Target, a VOC domain-containing protein from Candidatus Bathyarchaeota archaeon: MTEESYFCHMIIPSKDYEKSKIFYKNVFNWKVQEQPGTSHIDILPQSGKGISAELDADEAVVVPSIYTTDIDAKLKLIEEFGGKILQGRTIIGNETQLGSFALFEDSNGNKMCLYSEEKMNENEN

Starting binder, an antibody Fv: VH: QVQLQESGPGLVKPSETLSLTCAVSGYFNSPRFFWGWIRQPPGKGLEWIGSIQYRGAINYNPSLKSRVTISVDTSKNQFSLKLSSVTAADTAVYYCAGLDLIKVIVDNWGQGTLVTVSS VL: QSVLTQPPSVSAAPGQKVTISCSGSSSTIEYNLVSWYQQLPGTAPKKLIYDNNKRASGIPDRFSGSKSGTSATLGITGLQTGDEADYYCGTLQPNGVWVFGGGTKLEIK

Computed backbone of the complex, before any changes:
């Protein structure tokens, strides 16, 4: 029995961070967490329900992230069902083994991210 | 808006340790970005050395791994490079850089600093 | 030798078009996004193309990128003397290692 994959994060384009901060704070009363001097701002509900998003000045489109436990298996299915691999499974820390990610286009050409926090096995090469 | 500034000695003796620091003006604490070092020997191409995320996740170039230590000081928005047991082959311009994992690109480069390994 | 192979140099006259190739394998190009960098003489490299074919902010549309199979291509049309630079392709490998091509020197006659 495999664990269900789920949306865990998204990137939302924002060419004007000040307007975006005001918008999400006042319209939805969400937390706006800035890192000083960043082109990235995290927005999330006060309750922590749902998923968080990152505002990005450089991205042109929304980029959703899906958590999954077996990135390689999903990438094979993605190609089988008309998607396209942009970036194959890539280790996020080759000294620290903190997880892996991949990037793909779905069957309609939407850029998407896969993310996993799988620990490496001795048998992985 | 992100600005990167290398600092450290421009001359290092053989067998000693090359040590550089990069100050990041602006944000530092992002799981999406790795902060890294890339070098370029005079007249030659680019070689990525390694990178570190603000929480301490680390990637090293396997060819340099035994001599490289990269560390982060989040209280100062700085990261550093130590390269031990240097030889003349380590003479290069050293760039600090911000690496974006979603766009899969070296997003920002410092000006670079020449480090010469010589007696 | 670089894992990503580029011609050492290319040349063309002002106003013409040039292409610069970047050849690799399934693990270096086919299943990895390709980026391109321009390095003007005496300066740091700067981002040019990401996601195989998307221009970074401020890059004119006469620069283009493409990828097919295990090969990627940078195209430059309407060549100007200011385009004389070294050009590098780059990828992030599955093991978390960033790699660059050997670089291509563009000479404008």
């Amino acid at each position: 029995m495999t664990e269900e994959s789920y949306f865990c994060h998204m990137i939302i384009p924002s060419k004007d961070y000040e307007k975006s901060k005001i918008f999400y704070k006042n319209v939805f009363n969400w937390k706006v967490q800035e890192q000083p001097g960043t082109s990235h701002i995290d927005i999330l509900p006060q309750s922590g329900k749902g998923i968080s998003a990152e505002l990005d000045a450089d991205e042109a489109v929304v980029v959703p992230s899906i958590y999954t436990t077996d990135i390689d298996a999903k990438l094979k299915l993605i190609e089988e069902f008309g998607g396209k691999i942009l970036q194959g499974r890539t280790i996020i820390g080759n000294e620290t083994q903190l997880g892996s990610f991949a990037l793909f286009e779905d069957s309609n050409g939407n850029k998407m991210c896969l993310y996993s926090e799988e620990k490496m096995n001795e048998n992985e090469n | 808006q992100v600005q990167l500034q290398e600092s450290g000695p421009g001359l290092v003796k053989p067998s000693e340790t090359l040590s550089l620091t990069c100050a990041v003006s602006g944000y530092f604490n992002s799981p999406r970005f790795f902060w890294g070092w890339i070098r370029q020997p005079p007249g030659k191409g680019l070689e990525w050395i390694g990178s570190i995320q603000y929480r301490g996740a680390i990637n090293y170039n396997p060819s340099l791994k035994s001599r490289v230590t990269i560390s982060v000081d989040t209280s100062k928005n700085q990261f550093s490079l130590k390269l031990s047991s240097v030889t003349a082959a380590d003479t290069a311009v050293y760039y600090c850089a911000g690496l974006d994992l979603i766009k899969v690109i070296v997003d920002n480069w410092g000006q670079g600093t020449l480090v010469t390994v010589s007696s | 030798q670089s894992v990503l192979t580029q011609p050492p140099s290319v040349s063309a006259a002002p106003g013409q078009k040039v292409t610069i190739s970047c050849s690799g394998s399934s693990s270096t190009i086919e299943y990895n996004l390709v980026s391109w960098y321009q390095q003007l003489p005496g300066t740091a490299p700067k981002k040019l193309i990401y996601d195989n074919n998307k221009r970074a902010s401020g890059i004119p549309d006469r620069f283009s990128g493409s990828k097919s199979g295990t090969s990627a291509t940078l195209g430059i049309t309407g060549l100007q003397t200011g385009d004389e630079a070294d050009y590098y392709c780059g990828t992030l490998q599955p093991n978390g290692v960033w790699v660059f091509g050997g670089g291509t020197k563009l000479e404008i006659k």

The site spans strands bearing Ile11, His40, Phe101 and Lys111, an acidic patch around Asp56, and the stretch from Leu86 to Leu98. Binder residues carry H: or L: for the heavy or light chain, numbered sequentially along each; unprefixed residues are the target's. All structures and effects on binding here are computed estimates, not measurements. Each variant is compared with the parent, the best design so far.

## Variant 1

H:Val104 rests on Gln87, L:Asp51 forms a salt bridge with Lys111 near the like-charged Glu59, and L:Gln93 grazes Thr90. Does binding rise after H:V104I + L:D51Q + L:Q93Y?

Result: No, it is predicted to fall. H:Ile104 reaches Phe101 and Leu103, and L:Tyr93 still only grazes Thr90. L:Gln51 trades the salt bridge for a hydrogen bond, while H:Lys103 loses its bridge to Asp56. Weaker charge pairing may outweigh the new packing.

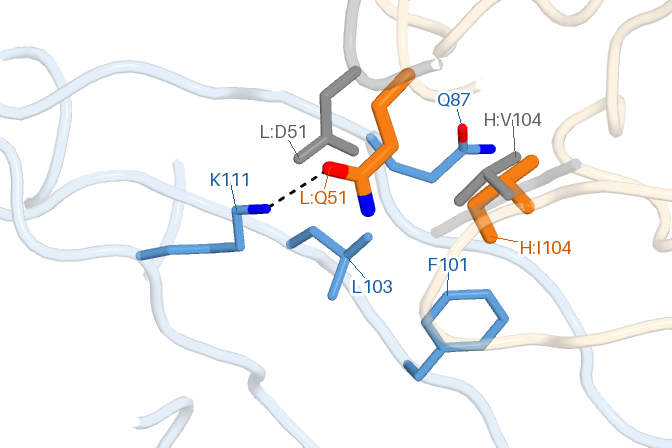
H:V104I + L:D51Q near Gln87, Phe101, Leu103 and Lys111, with old side chains gray, new ones orange and target residues blue. Only one of the repeated predictions is pictured each time, with dashes for its possible hydrogen bonds; a bond that most other predictions lack is treated as absent in the text.

## Variant 2

H:Tyr27 lies against Ser39 and His40, and H:Leu101 against Phe101. Should we worry that H:Y27P + H:L101M might wreck binding?

Result: No, predicted binding barely moves, and the parent stays. H:Pro27 keeps only Ser39, while H:Met101 still meets Phe101, plausibly because methionine is a similarly sized hydrophobe.

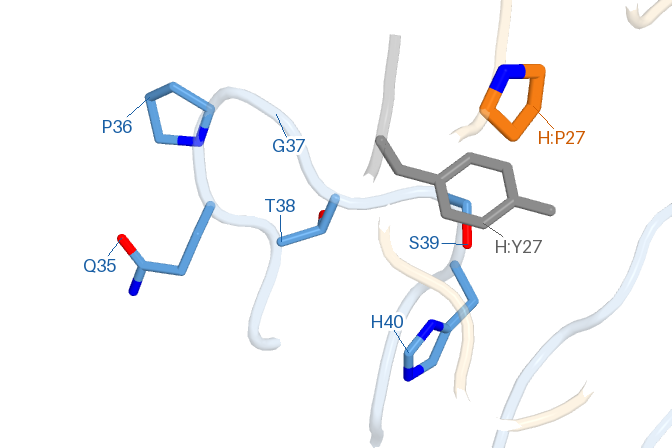
H:Y27P beside Thr38, Ser39 and His40.

## Variant 3

H:Ile58 packs against Glu95 and Thr96, and L:Leu92 against Thr90 and Phe101. Is H:I58L + L:L92G good or bad for binding?

Result: Bad, by prediction. Both positions keep their backbone hydrogen bonds, but H:Leu58 stops packing on Thr96, and L:Gly92 has no side chain to cover Thr90 and Phe101. Exposing that surface is a likely cost.

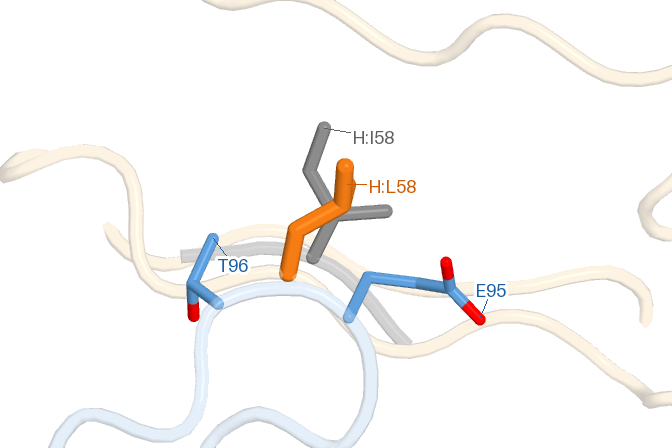
H:I58L beside Glu95 and Thr96.

## Variant 4

H:Asn59 contacts Gly93 and hydrogen-bonds to the Asn94 backbone; H:Lys103 forms salt bridges with Asp56 and Asp58. Is H:N59S + H:K103R worth pursuing?

Result: Yes, it is predicted to bind better and becomes the parent. H:Ser59 bonds to the backbones of both Ile92 and Asn94, while H:Arg103 bridges only to Asp58. A small hydroxyl may fit this loop better, though either swap could be responsible.

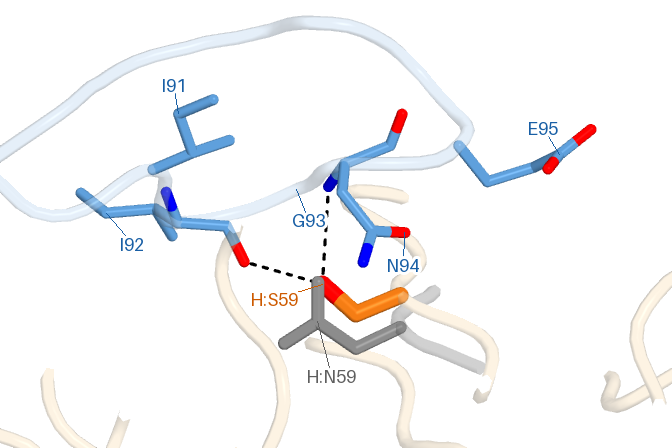
H:N59S beside Ile92, Gly93 and Asn94.

## Variant 5

H:Val104 touches Gln87; L:Leu92 bonds to Gln87 through its backbone and covers Thr90 and Phe101. Does H:V104K + L:L92P enhance binding?

Result: No, predicted binding drops sharply. The binder has no reliable placement, so new contacts cannot be read. Burying a charge or stiffening the loop with proline could each be to blame.

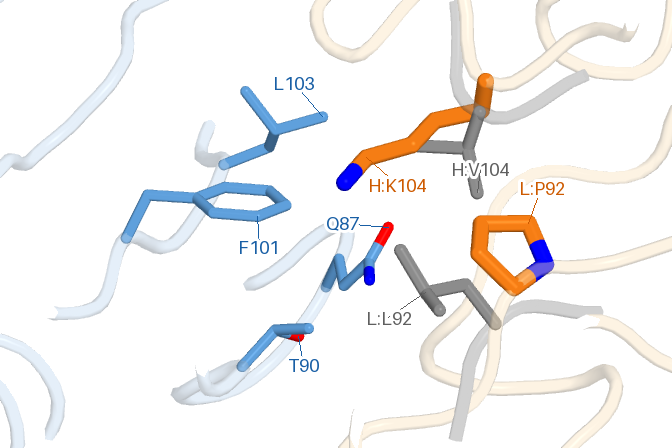
H:V104K + L:L92P near Gln87, Thr90, Phe101 and Leu103.

## Variant 6

H:Tyr27 now meets Thr38 and His40, H:Ile58 meets Glu95 and Thr96, and L:Leu33 meets Leu86 and Gln87. Does binding rise after H:Y27W + H:I58L + L:L33H?

Result: No, it is expected to fall. H:Trp27 shifts to Ser39, H:Leu58 again gives up packing on Thr96, L:His33 gives up packing on Gln87, and H:Ser59 loses its Ile92 bond. Small losses may add up.

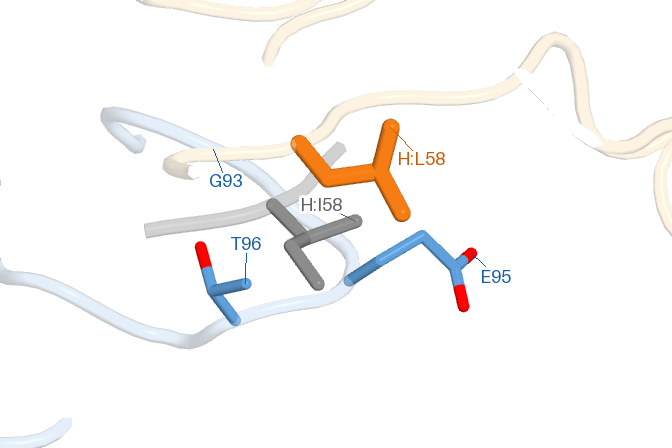
H:I58L near Gly93, Glu95 and Thr96.

## Variant 7

H:Arg55 has no lasting contact, L:Asn95 bonds to Asn94 through its backbone, and L:Gly96 brushes Thr90, Ile91 and Asn94. Should we fear for binding with H:R55L + L:N95D + L:G96S?

Result: No, binding is predicted to improve, and this becomes the parent. L:Ser96 hydrogen-bonds to the Ile91 backbone and packs against Ile91 and Gly93. L:Asp95 keeps its bond, and H:Leu55 skims Leu98. Although H:Ser59 loses its Ile92 bond, serine filling the space left by glycine is a plausible, unisolated cause of the gain.

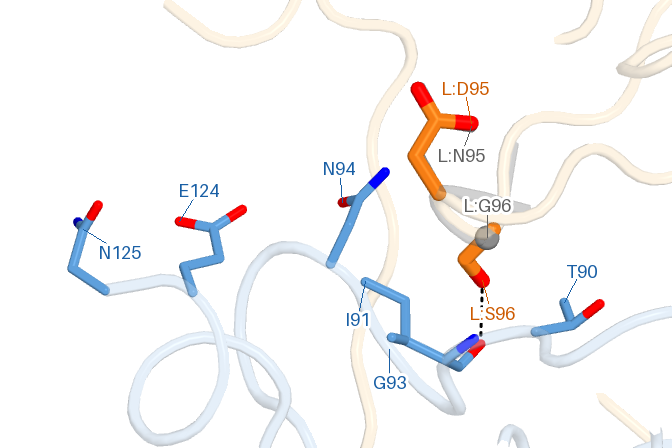
L:G96S + L:N95D near Thr90, Ile91, Gly93 and Asn94.

## Variant 8

Neither H:Tyr54 nor L:Ala56 holds a steady target contact. Is H:Y54F + L:A56P good or bad for binding?

Result: Neither, by prediction, so the parent stays. Both new residues remain off the target, which probably explains it. A salt bridge appears between L:Lys47 and Asp58, without evident benefit.

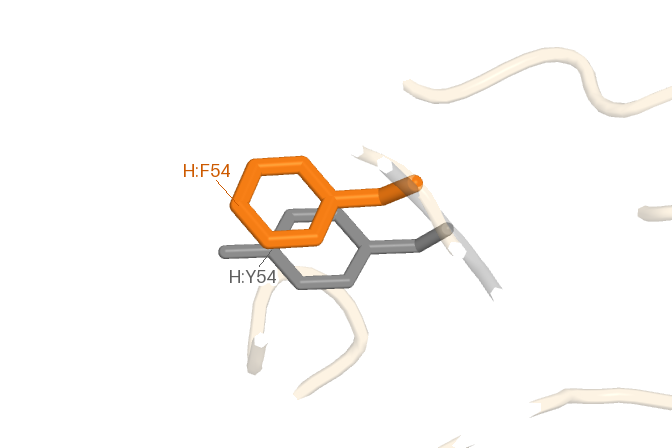
H:Y54F, with no target residue close enough to draw.

## Variant 9

H:Tyr60 packs against Glu95 and L:Tyr31 against Ile85; their backbones bond to Asn94 and Gly88, respectively. Is H:Y60F + L:Y31W worth pursuing?

Result: Not for binding, which is modelled as about unchanged. H:Phe60 keeps its contacts, and L:Trp31 loses Ile85 but holds Gly88. Neither tyrosine hydroxyl seems essential.

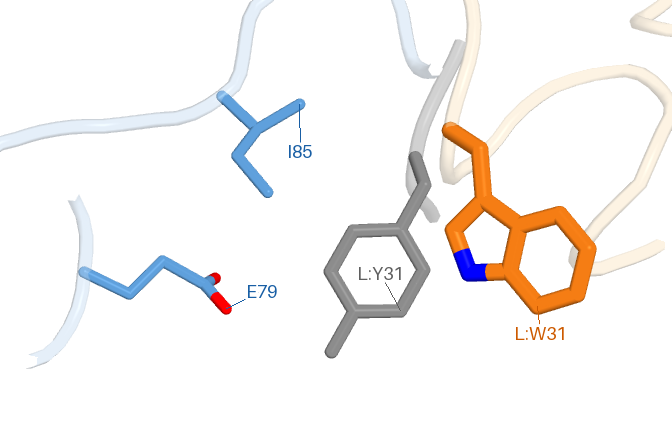
L:Y31W near Glu79 and Ile85.

## Variant 10

H:Tyr27 rests on Thr38 and His40, and H:Ser30 also touches His40. Does H:Y27L + H:S30G enhance binding?

Result: No, predicted binding is essentially unaltered. H:Leu27 merely brushes Gln35, and H:Gly30 hardly reaches His40. As with proline at H:27, this suggests that this edge contributes little.

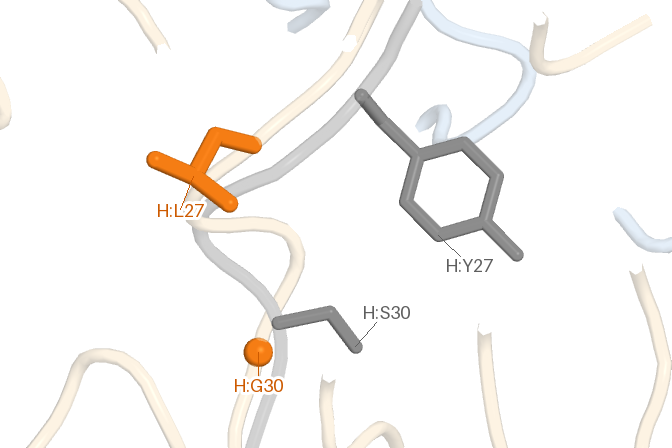
H:Y27L + H:S30G, with the old binder laid onto the new pose and no target residue close enough to draw.

## Variant 11

H:Phe34 sits on Ile92, H:Leu101 on Phe101, and L:Leu33 on Leu86. Does binding rise after H:F34M + H:L101Y + L:L33F?

Result: No, it is predicted to fall. L:Phe33 gains Leu103 and Lys111, and H:Tyr101 keeps Phe101, but H:Met34 leaves Ile92 and H:Ile102 loses Cys113. The larger rings may displace existing hydrophobic packing.

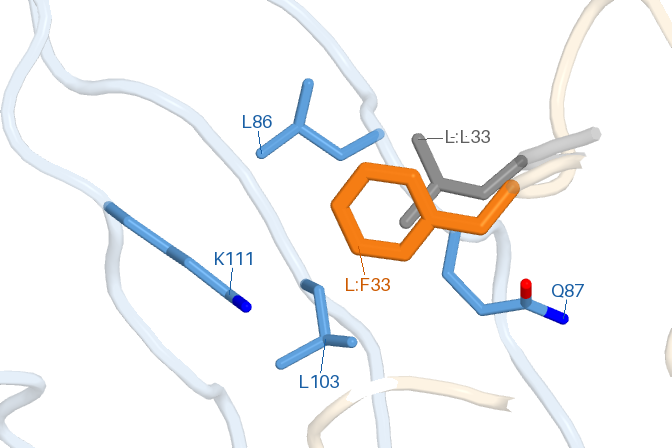
L:L33F among Leu86, Gln87, Leu103 and Lys111.

## Variant 12

H:Gly56 grazes Thr96 and Leu98, H:Arg103 now only grazes Glu59 and Lys111, and L:Leu92 covers Thr90 and Phe101. Should we worry about H:G56L + H:R103T + L:L92I?

Result: Yes, binding is predicted to worsen. H:Leu56 and H:Thr103 make only faint contact, H:Ala57 loses Leu98, and L:Ile92 no longer reaches Phe101. Like glycine, isoleucine at L:92 uncovers that ring, a possible shared cause.

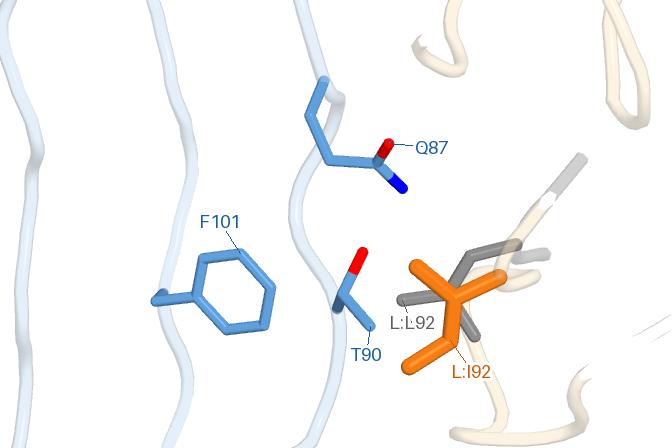
L:L92I near Gln87, Thr90 and Phe101.

## Variant 13

H:Asn29 touches Gln35 and H:Leu55 skims Leu98. H:Ile102 nestles among Ile11, Val63 and Cys113, its backbone bonded to Lys111. Is H:N29I + H:L55F + H:I102F good or bad for binding?

Result: Bad, as modelled. H:Phe102 keeps Cys113 and gains Phe101, but loses Ile11, Val63 and the Lys111 bond. H:Ile29 leaves Gln35, and H:Phe55 still only skims Leu98. The ring at H:102 may be too bulky for this pocket.

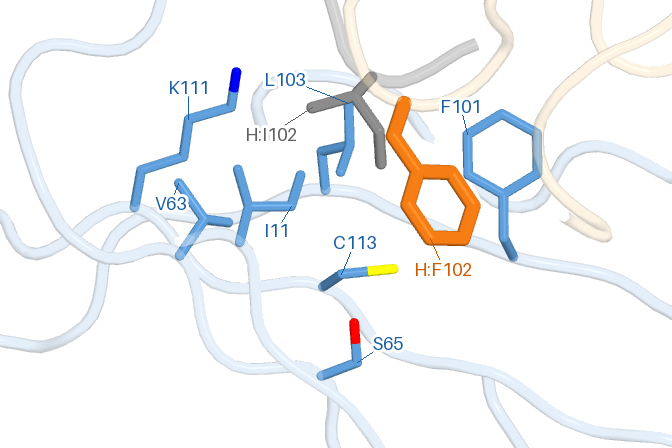
H:I102F among Ile11, Val63, Phe101, Lys111 and Cys113.

## Variant 14

H:Tyr60 lies on Glu95, H:Leu101 lies on Phe101, and L:Val97 brushes Asn94. Is H:Y60W + H:L101K + L:V97L worth pursuing?

Result: No, it is expected to bind worse. All three positions keep their contacts, but H:Ile102 loses Cys113, as it did with tyrosine at H:101. A polar or charged tip may sit poorly beside Phe101, where methionine was tolerated.

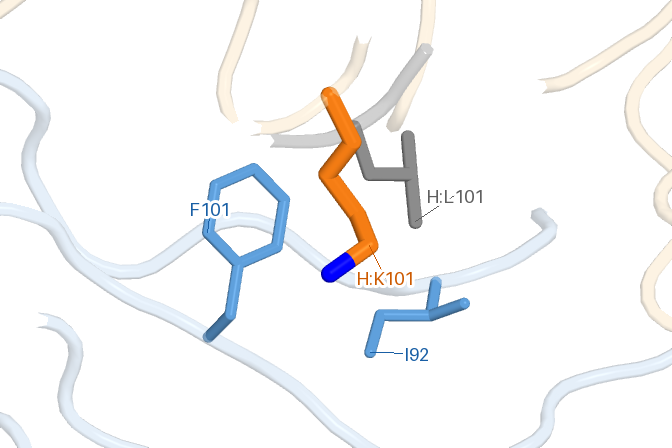
H:L101K near Ile92 and Phe101.

## Variant 15

H:Gly26 grazes Gly37 and Thr38. H:Ile58 packs against Glu95 and Thr96 and pairs backbones with Asn94 through Thr96. Does H:G26N + H:I58A enhance binding?

Result: No, computed binding stays level, and the parent remains. H:Asn26 meets Gly37, while H:Ala58 sheds the packing but keeps the backbone bonds. Those bonds seem to matter most, so lost Thr96 packing is a weak explanation for variants 3 and 6.

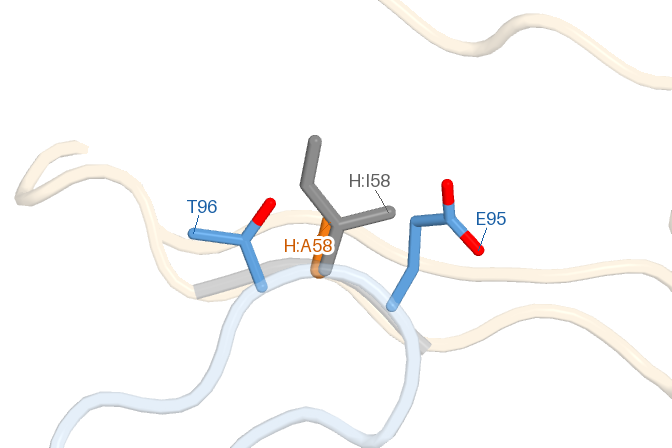
H:I58A beside Glu95 and Thr96.

## Variant 16

H:Leu55 skims Leu98, L:Leu33 pairs backbones with Leu86, and L:Leu92 covers Thr90 and Phe101. Does binding rise after H:L55F + L:L33I + L:L92P?

Result: No, it is predicted to fall steeply. H:Phe55 changes little, L:Ile33 loses the Leu86 backbone pairing, and L:Pro92 keeps its Gln87 bond but none of its packing. Both large drops include this proline, making it the leading suspect.

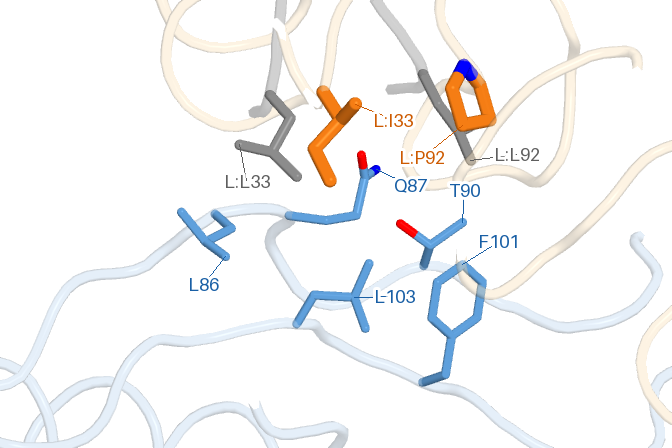
L:L33I + L:L92P near Leu86, Gln87, Thr90 and Phe101.

## What the target wants

The best design is variant 7, carrying H:R55L + H:N59S + H:K103R + L:N95D + L:G96S. It is predicted to bind far better than the start, with a confidently modelled interface.

Final sequence: VH: QVQLQESGPGLVKPSETLSLTCAVSGYFNSPRFFWGWIRQPPGKGLEWIGSIQYLGAISYNPSLKSRVTISVDTSKNQFSLKLSSVTAADTAVYYCAGLDLIRVIVDNWGQGTLVTVSS VL: QSVLTQPPSVSAAPGQKVTISCSGSSSTIEYNLVSWYQQLPGTAPKKLIYDNNKRASGIPDRFSGSKSGTSATLGITGLQTGDEADYYCGTLQPDSVWVFGGGTKLEIK

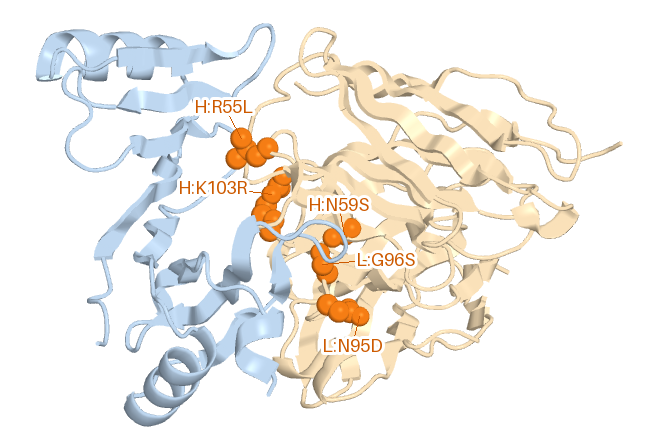
The final complex, with the target pale blue, the binder pale orange and side chains that differ from the start as orange spheres.

The predictions favor backbone hydrogen bonds along Leu86 to Thr96, made by L:31, L:33, L:92, L:94 and H:58 to H:60, with small serines at H:59 and L:96 bonding to the target's backbone. They favor medium-sized hydrophobes around Phe101 and the Ile11 pocket: leucine at L:92, leucine or methionine at H:101, and isoleucine at H:102. The best design also keeps L:Leu33 on Leu86 and H:Phe34 on Ile92, and pairs L:Asp51 with Lys111, H:Arg32 with the acidic patch, and H:Lys65 with Glu95. H:27, H:30 and H:54 appear more forgiving.

Since every swap came with others, the cautions are inferences. The predictions argue against replacing L:Leu92, above all with proline, and against larger rings or lysine at H:101, a ring at H:102, or altering L:Leu33, H:Val104 and L:Asp51.